# Fitting an antibody to a peptidyl-tRNA hydrolase

The surface this antibody Fv covers on peptidyl-tRNA hydrolase from Oppiella nova combines a stretch of helix, neighbouring strands and two loops, with greasy side chains lying among charged ones. All structures and binding effects described here are computed, and none has been measured.

Target sequence: MTKNLVQYIVVRGDLKWPTGALIGNACHASVAAIVKHMSTDPETQEYVSQLDSMTKVVLKADSADILQDVCHRLDQNSVKYYLWREQPEDIITCVATTPKPRDLLKPLLSHLKLFK

Starting design: VH: QVQLPESGPRLVKPSETLSLTCSVSGESISNIRISWTWIRQHPGKGLEWIGNIYYDGSAKYSPSLKTRLTISIDTSKNQFYLRLNSATAADTAVYYCARHGQDVSSDGDELIYKGVWGQGTTVTVSS VL: DIVMTQSPLSLPVTPGEPASISCRSSQSLLHRSGYNFLDWYLQKPGQSPQLLIYLASNRASGVPDRFSGSGSGTYFTLKISRVEAEDVGVYYCMQRLQDPRTFGQGTKVEIK

In silico complex, binder last:
């Protein structure tokens, strides 16, 4: 039985940055969330063991305050994550969860729209 | 009106640990945007960045102090701390805590930076 | 470390006259984002430093428009179009392009 493991990435949508910079920042957060928790989190280990099926959902946050609310919701539900802070600008840009069952993450984050 | 009073012993003996507290009021220290910062000013010399800490306990340290330096944060008390081991006379300075924050303008076009400093506290390292 | 060098180190001024302070960095402070990560601070006598200019040219909230910053790369200038008595103190430039953040040695502005 698969757990439908998914990594959610919430990316700032209010930054007037090049698309490549936003994508790069999302990649930073995704990798950091995995690497920080790889040695201790079985769901993260399972997720990366299946390289052909590493599902991600990318959502939009239209302010830093929305990212702060996301971090608060994840903390309250004991979901680990990585908040990416881009240097030298020192701007919080995105949050990546550790991989979790979709049924756990979707209710926490369903108020946010997909990043189109 | 964010305020950042520094507190701690004003006199520290050589080889002992210099310990300071920054008590943040007017804002939650859990603000994820903010770099909670320590800076010092030596007598007759300029300003020196010591390091900073973010809400989650991640910290950055000046390389010249890193081996002796710990910065920590307690979000439940709305405080962050400086600890500098093995104090010497060279550590005599005015110590400031500061709130440094940056974000984009409301239209997303430009960076807005804001910094607030405490009043400073003088620490003397002397036998 | 990026070394920040200010000139002059002492600047006697007459109220009503313009003043100019320069800051040079040992490396370019211009990031690929287009920003120069250079700030200016004023420390008035008996006070903690206060931010005047951030990212080379932006006035901080509440700073009078007689203060302006310019420059890019390795050379930056702070100008005061008409010096007032309250403008006395020590002016510092600071870079935050890379750690450790570093300050210039300061320019003491005082009334002649």

Numbering runs sequentially along each chain, without an antibody numbering scheme. At the start, heavy-chain CDR-H1 and CDR-H2 meet the target's helix (A64 to Q68) and strand residues such as L83, R85 and I92. CDR-H3 reaches target R12, L15, K16, E89 and I91, while the light chain rests against target P88 and E89. Each step changes the working design, the best one so far, and is judged against it.

## The target's loops

Would light-chain L97F help or hurt the interaction with the target? Neither, really, according to the prediction. In CDR-L3, leucine and phenylalanine both lie against target P88, whose ring suits either hydrophobic partner. Light-chain H31 gains a hydrogen bond to target E89, but with no net benefit, and L97 stays.

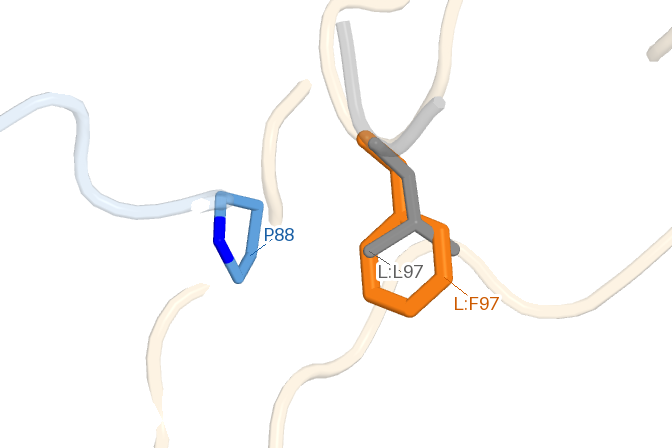
Light-chain L97F beside target P88, with the old side chain gray, the new one orange and target residues blue. In every panel, a dashed line is a polar contact in that particular model; the text goes by what most predictions agree on, which may be fewer bonds.

Does heavy-chain D109S make this a weaker binder? Not weaker; it is predicted to be stronger, in fact. The CDR-H3 aspartate leans on target K16 and forms a salt bridge with it, whereas serine only grazes the lysine. The lost contact does not explain the gain, though a salt bridge to a flexible lysine may scarcely repay the cost of stripping water from both charges. D109S enters the working design.

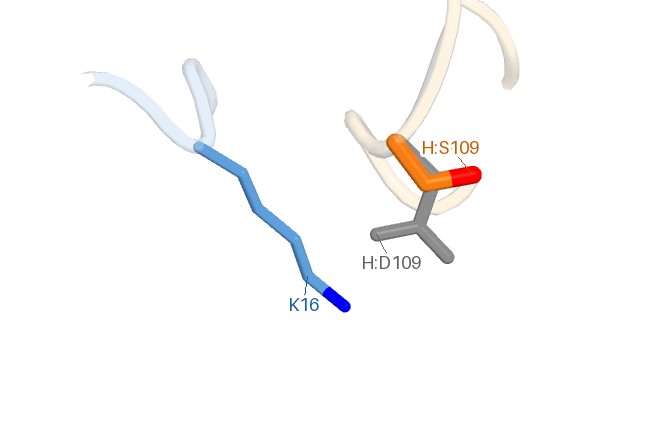
Heavy-chain D109S beside target K16.

What is the effect on affinity of heavy-chain G108Y/light-chain F37L? Predicted affinity falls steeply. In the working design, the backbone of G108 in CDR-H3 hydrogen-bonds to the backbone of target K16, and F37 in CDR-L1 covers target P88 and E89. The variant cannot be placed reliably on the target, so its contacts are unknown. Tyrosine may disturb a loop shape that glycine allows, or leucine may cover too little. The pair is dropped.

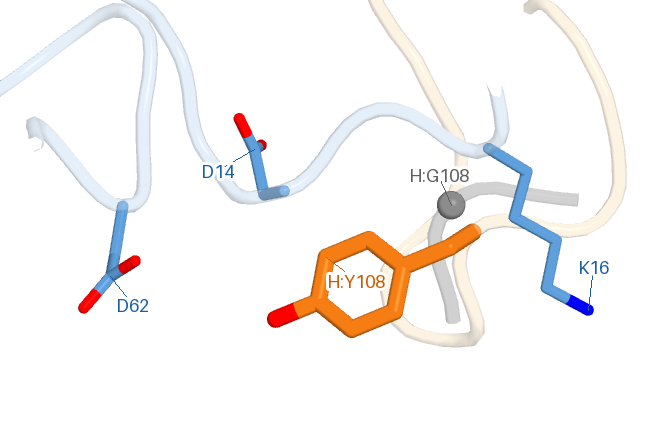
Heavy-chain G108Y with target D14, K16 and D62.

Does heavy-chain G108E/light-chain F37L bind better or worse than the working design? Far worse in the prediction, again with no dependable binding position. Glutamate might seem a natural partner for target K16, but it too removes glycine's backbone freedom. Since this step and the previous one both replace the glycine and the light-chain aromatic ring, the blame cannot be divided. G108 and F37 remain.

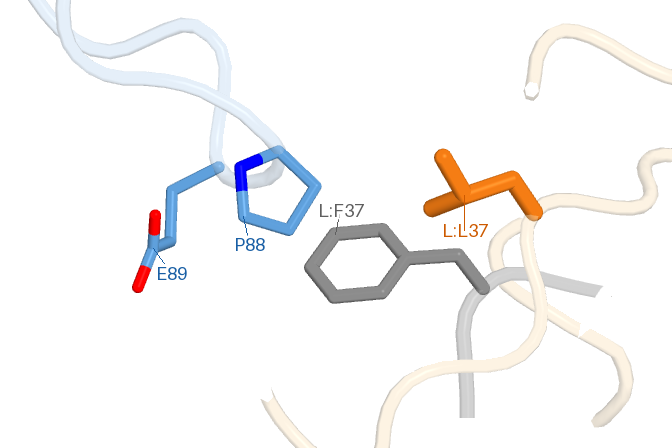
Light-chain F37L beside target P88 and E89.

Would heavy-chain N31I/V104P help or hurt? It is predicted to hurt badly. Beforehand, N31 in CDR-H1 only brushes target Q68, and V104 in CDR-H3 makes a hydrophobic contact with target L15. Afterwards the model finds no trustworthy arrangement. Proline restricts the backbone and removes its amide hydrogen, which could reshape CDR-H3, but the isoleucine may also contribute. Neither is kept.

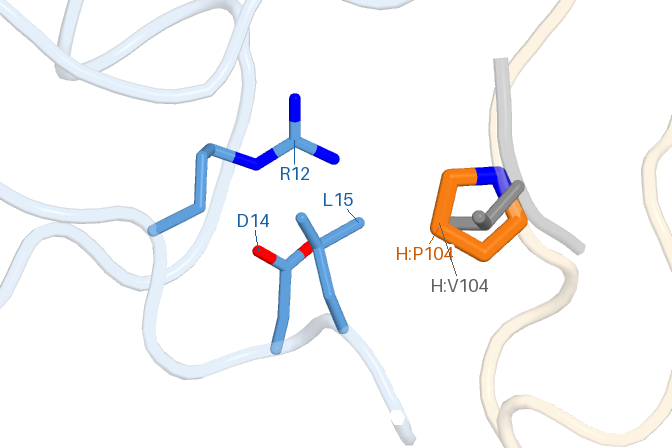
Heavy-chain V104P with target R12, D14 and L15.

## The helix and neighbouring strands

Is the binder weaker with heavy-chain R33Y? Yes, it is predicted to be weaker. This CDR-H1 arginine rests on target A64 and forms a salt bridge with target D65. Tyrosine keeps the A64 contact and reaches target I92, but offers D65 only a neutral hydrogen bond. Heavy-chain S30 also loses its backbone hydrogen bond to target Q68, while the starting design's bond from heavy-chain Y55 to target Y81 reappears. The acidic spot on the helix seems to prefer a positive partner, and R33 stays.

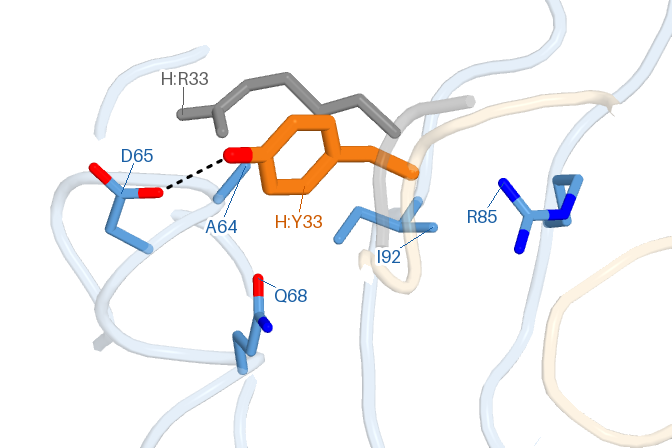
Heavy-chain R33Y with target A64, D65, Q68, R85 and I92.

How does heavy-chain I32Y affect affinity? Computed affinity decreases sharply. The isoleucine nestles among target Q68, L83 and I92, with its backbone hydrogen-bonded to target R85. The tyrosine variant yields no credible complex. A long, rigid ring is probably too much for this hollow between helix and strands, and the substitution is set aside.

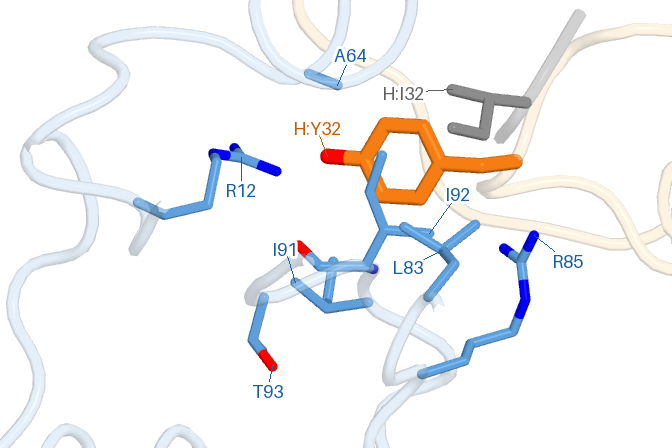
Heavy-chain I32Y laid onto the earlier design's pose, with target residues including A64, L83, R85 and I92.

Is binding better or worse with heavy-chain I32V? Neither; it is expected to be about the same. Valine keeps the contacts with target Q68 and L83 and the backbone bond to R85. It loses touch with I92 but adds a backbone hydrogen bond to Q68. A slightly smaller branched side chain appears to fit adequately, though without an advantage the working design keeps I32.

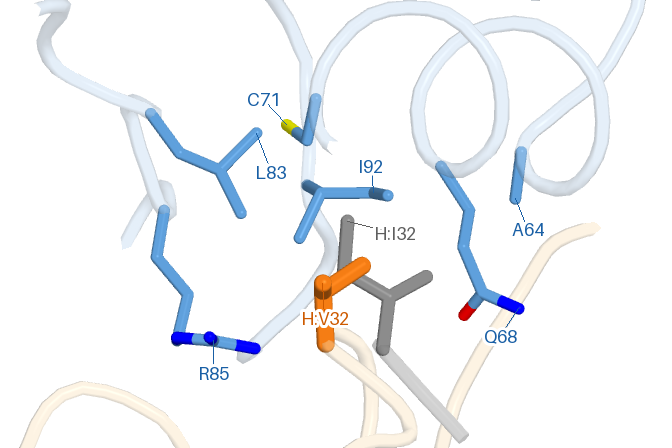
Heavy-chain I32V with target A64, Q68, C71, L83, R85 and I92.

Would heavy-chain Y54H/H100F help or hurt the interaction? Help, the prediction says. In CDR-H2, Y54 lies against target R85 and hydrogen-bonds to target Q87 and D90. Histidine gives up those bonds and instead hydrogen-bonds to R85 while still lying against it. The backbone of heavy-chain R33 also gains a bond to R85, and heavy-chain Y55 regains its bond to target Y81.

Position 100 in CDR-H3 has no lasting target contact as either histidine or phenylalanine, so any effect there is presumably indirect. Closer engagement of R85 is a plausible reason for the gain, but neither substitution is tested alone. Both join the working design.

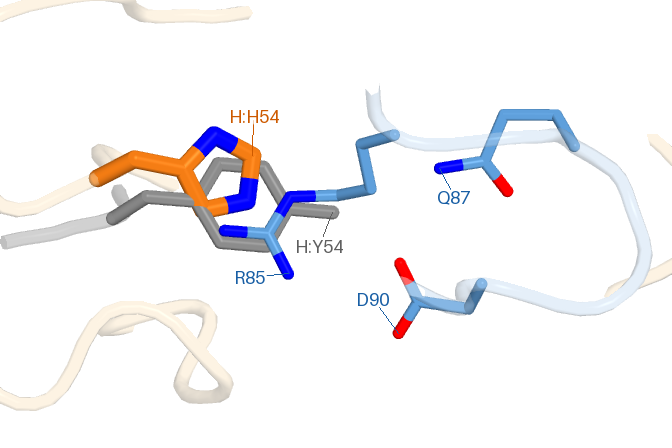
Heavy-chain Y54H with target R85, Q87 and D90.

Does heavy-chain I32V/Y55P weaken binding? Not weaker, just about equivalent in the model. In this working design, I32 touches target L67, Q68, L83 and I92. Valine touches A64, Q68 and I92, keeping the backbone bond to R85 but not the one to Q68. Proline gives up Y55's hydrogen bond to target Y81 and its contact with L83, and only skims R85. Heavy-chain H54 gains a bond to target D90 as heavy-chain R33 loses its bond to R85. Y55 therefore looks replaceable, at least in this pairing, but the working design is unchanged.

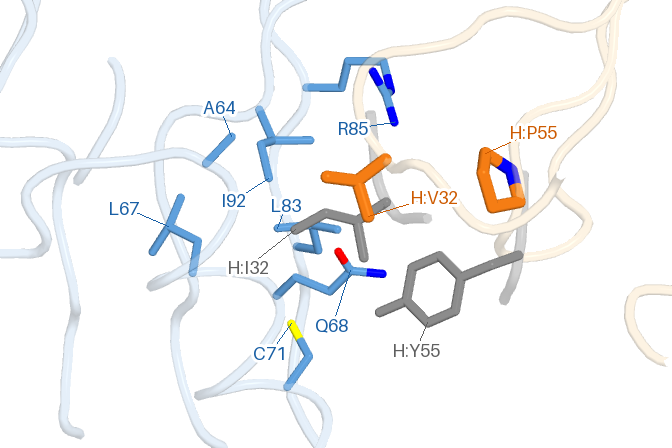
Heavy-chain I32V/Y55P with target residues including A64, Q68, L83, R85 and I92.

What does heavy-chain I32Y do to affinity now that H54 and F100 are present? Predicted affinity again decreases greatly. This time the tyrosine can be placed: it keeps most of isoleucine's contacts, trades target L67 for C71 and hydrogen-bonds to target Y81. Around it, however, heavy-chain S30, R33 and Y55 lose their hydrogen bonds to target Q68, R85 and Y81, respectively. The ring seems to find room at its neighbours' expense, so a well-connected residue can still make a poorer interface. I32 stays.

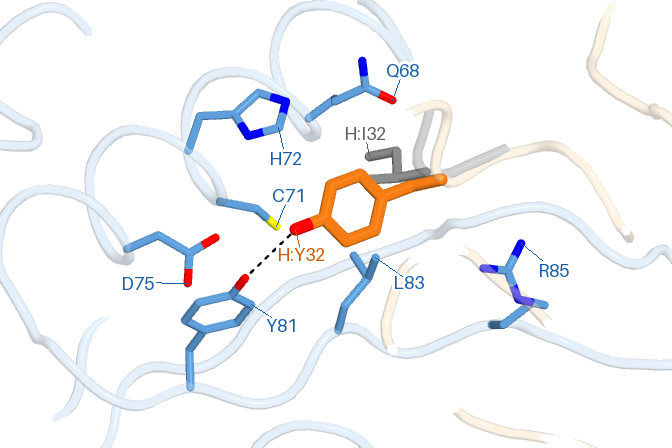
Heavy-chain I32Y with target residues including Q68, C71, Y81, L83 and R85.

## The surface under CDR-H3

Does heavy-chain L111F bind better or worse than the working design? Neither; modelled binding is about the same. Both side chains sit against target E89 and I91, so the larger ring finds no new partner. The backbone bond between heavy-chain G108 and target K16 disappears without an evident net cost. L111 is retained.

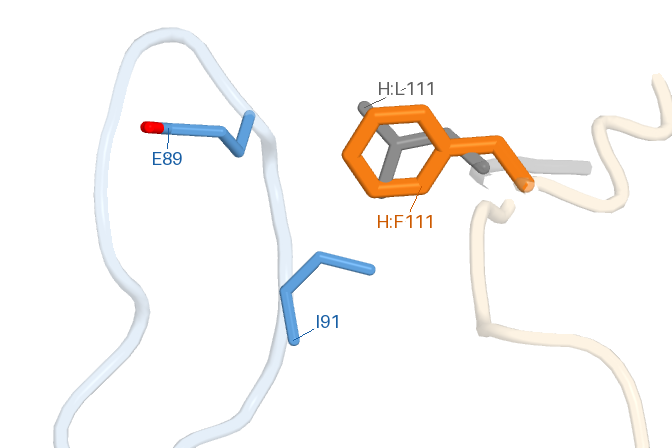
Heavy-chain L111F beside target E89 and I91.

Would heavy-chain Q102A help or hurt? It is expected to help. Glutamine hydrogen-bonds to the backbone of target E89, whereas alanine sits against target D90. A methyl group may fit here more easily than a long polar side chain that must shed water and hold still to make its bond. Q102A is carried forward.

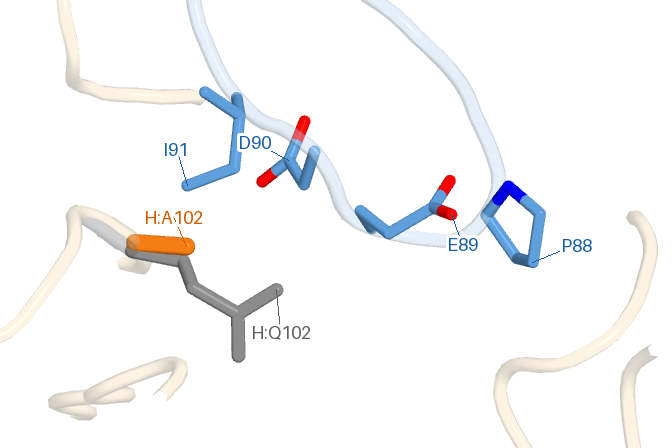
Heavy-chain Q102A with target P88, E89, D90 and I91.

Does heavy-chain D103E/G108W make a weaker binder? Yes, a much weaker one by prediction, and its position on the target is unresolved. D103 had formed a salt bridge with target R12, and G108 a backbone bond with target K16. Glutamate keeps the charge but lengthens the reach, while tryptophan adds great bulk. Every poor result with a replaced G108 casts suspicion on that position, yet each involves a second substitution. The pair is discarded.

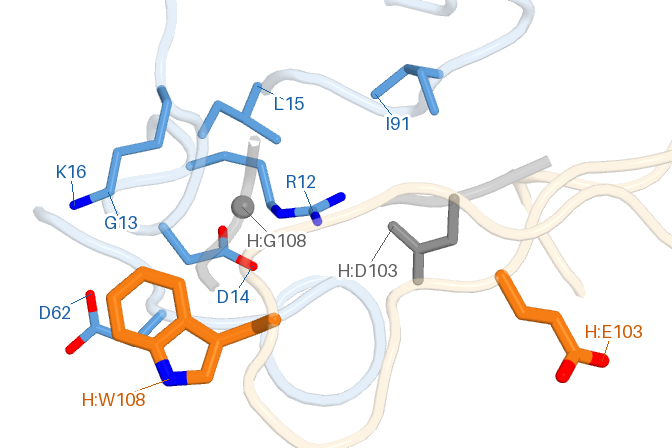
Heavy-chain D103E/G108W laid onto the earlier design's pose, with target residues including R12, D14, L15 and K16.

## The resulting design

The best design carries heavy-chain Y54H/H100F/Q102A/D109S with the light chain unchanged. It is predicted to bind far better than the start, and its interface is modelled with confidence.

Final design: VH: QVQLPESGPRLVKPSETLSLTCSVSGESISNIRISWTWIRQHPGKGLEWIGNIHYDGSAKYSPSLKTRLTISIDTSKNQFYLRLNSATAADTAVYYCARFGADVSSDGSELIYKGVWGQGTTVTVSS VL: DIVMTQSPLSLPVTPGEPASISCRSSQSLLHRSGYNFLDWYLQKPGQSPQLLIYLASNRASGVPDRFSGSGSGTYFTLKISRVEAEDVGVYYCMQRLQDPRTFGQGTKVEIK

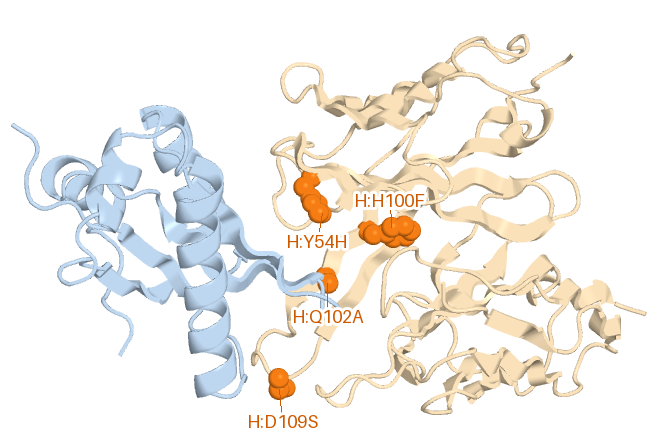
The whole final complex, with the target pale blue, the binder pale orange and side chains that differ from the start as orange spheres.

## What this target wants

Along the helix and strands, the predictions favor a compact, branched hydrophobic residue at heavy-chain 32, isoleucine or valine, and arginine at heavy-chain 33 facing target D65. Tyrosine is disfavored at both. Target R85 is well served by backbone hydrogen bonds from CDR-H1 and by heavy-chain H54, which is supported only together with F100.

In CDR-H3, they favor small, uncharged residues: alanine at 102 and serine at 109, even at the price of a hydrogen bond or salt bridge. Leucine or phenylalanine serves equally at heavy-chain 111, against target E89 and I91, and at light-chain 97, against target P88.

On the less certain evidence of paired substitutions, the predictions favor keeping heavy-chain D103 for target R12, V104 for target L15, the flexible G108 beside target K16, and light-chain F37 over target P88 and E89. Above all, they favor avoiding added bulk that disturbs the neighbouring contacts.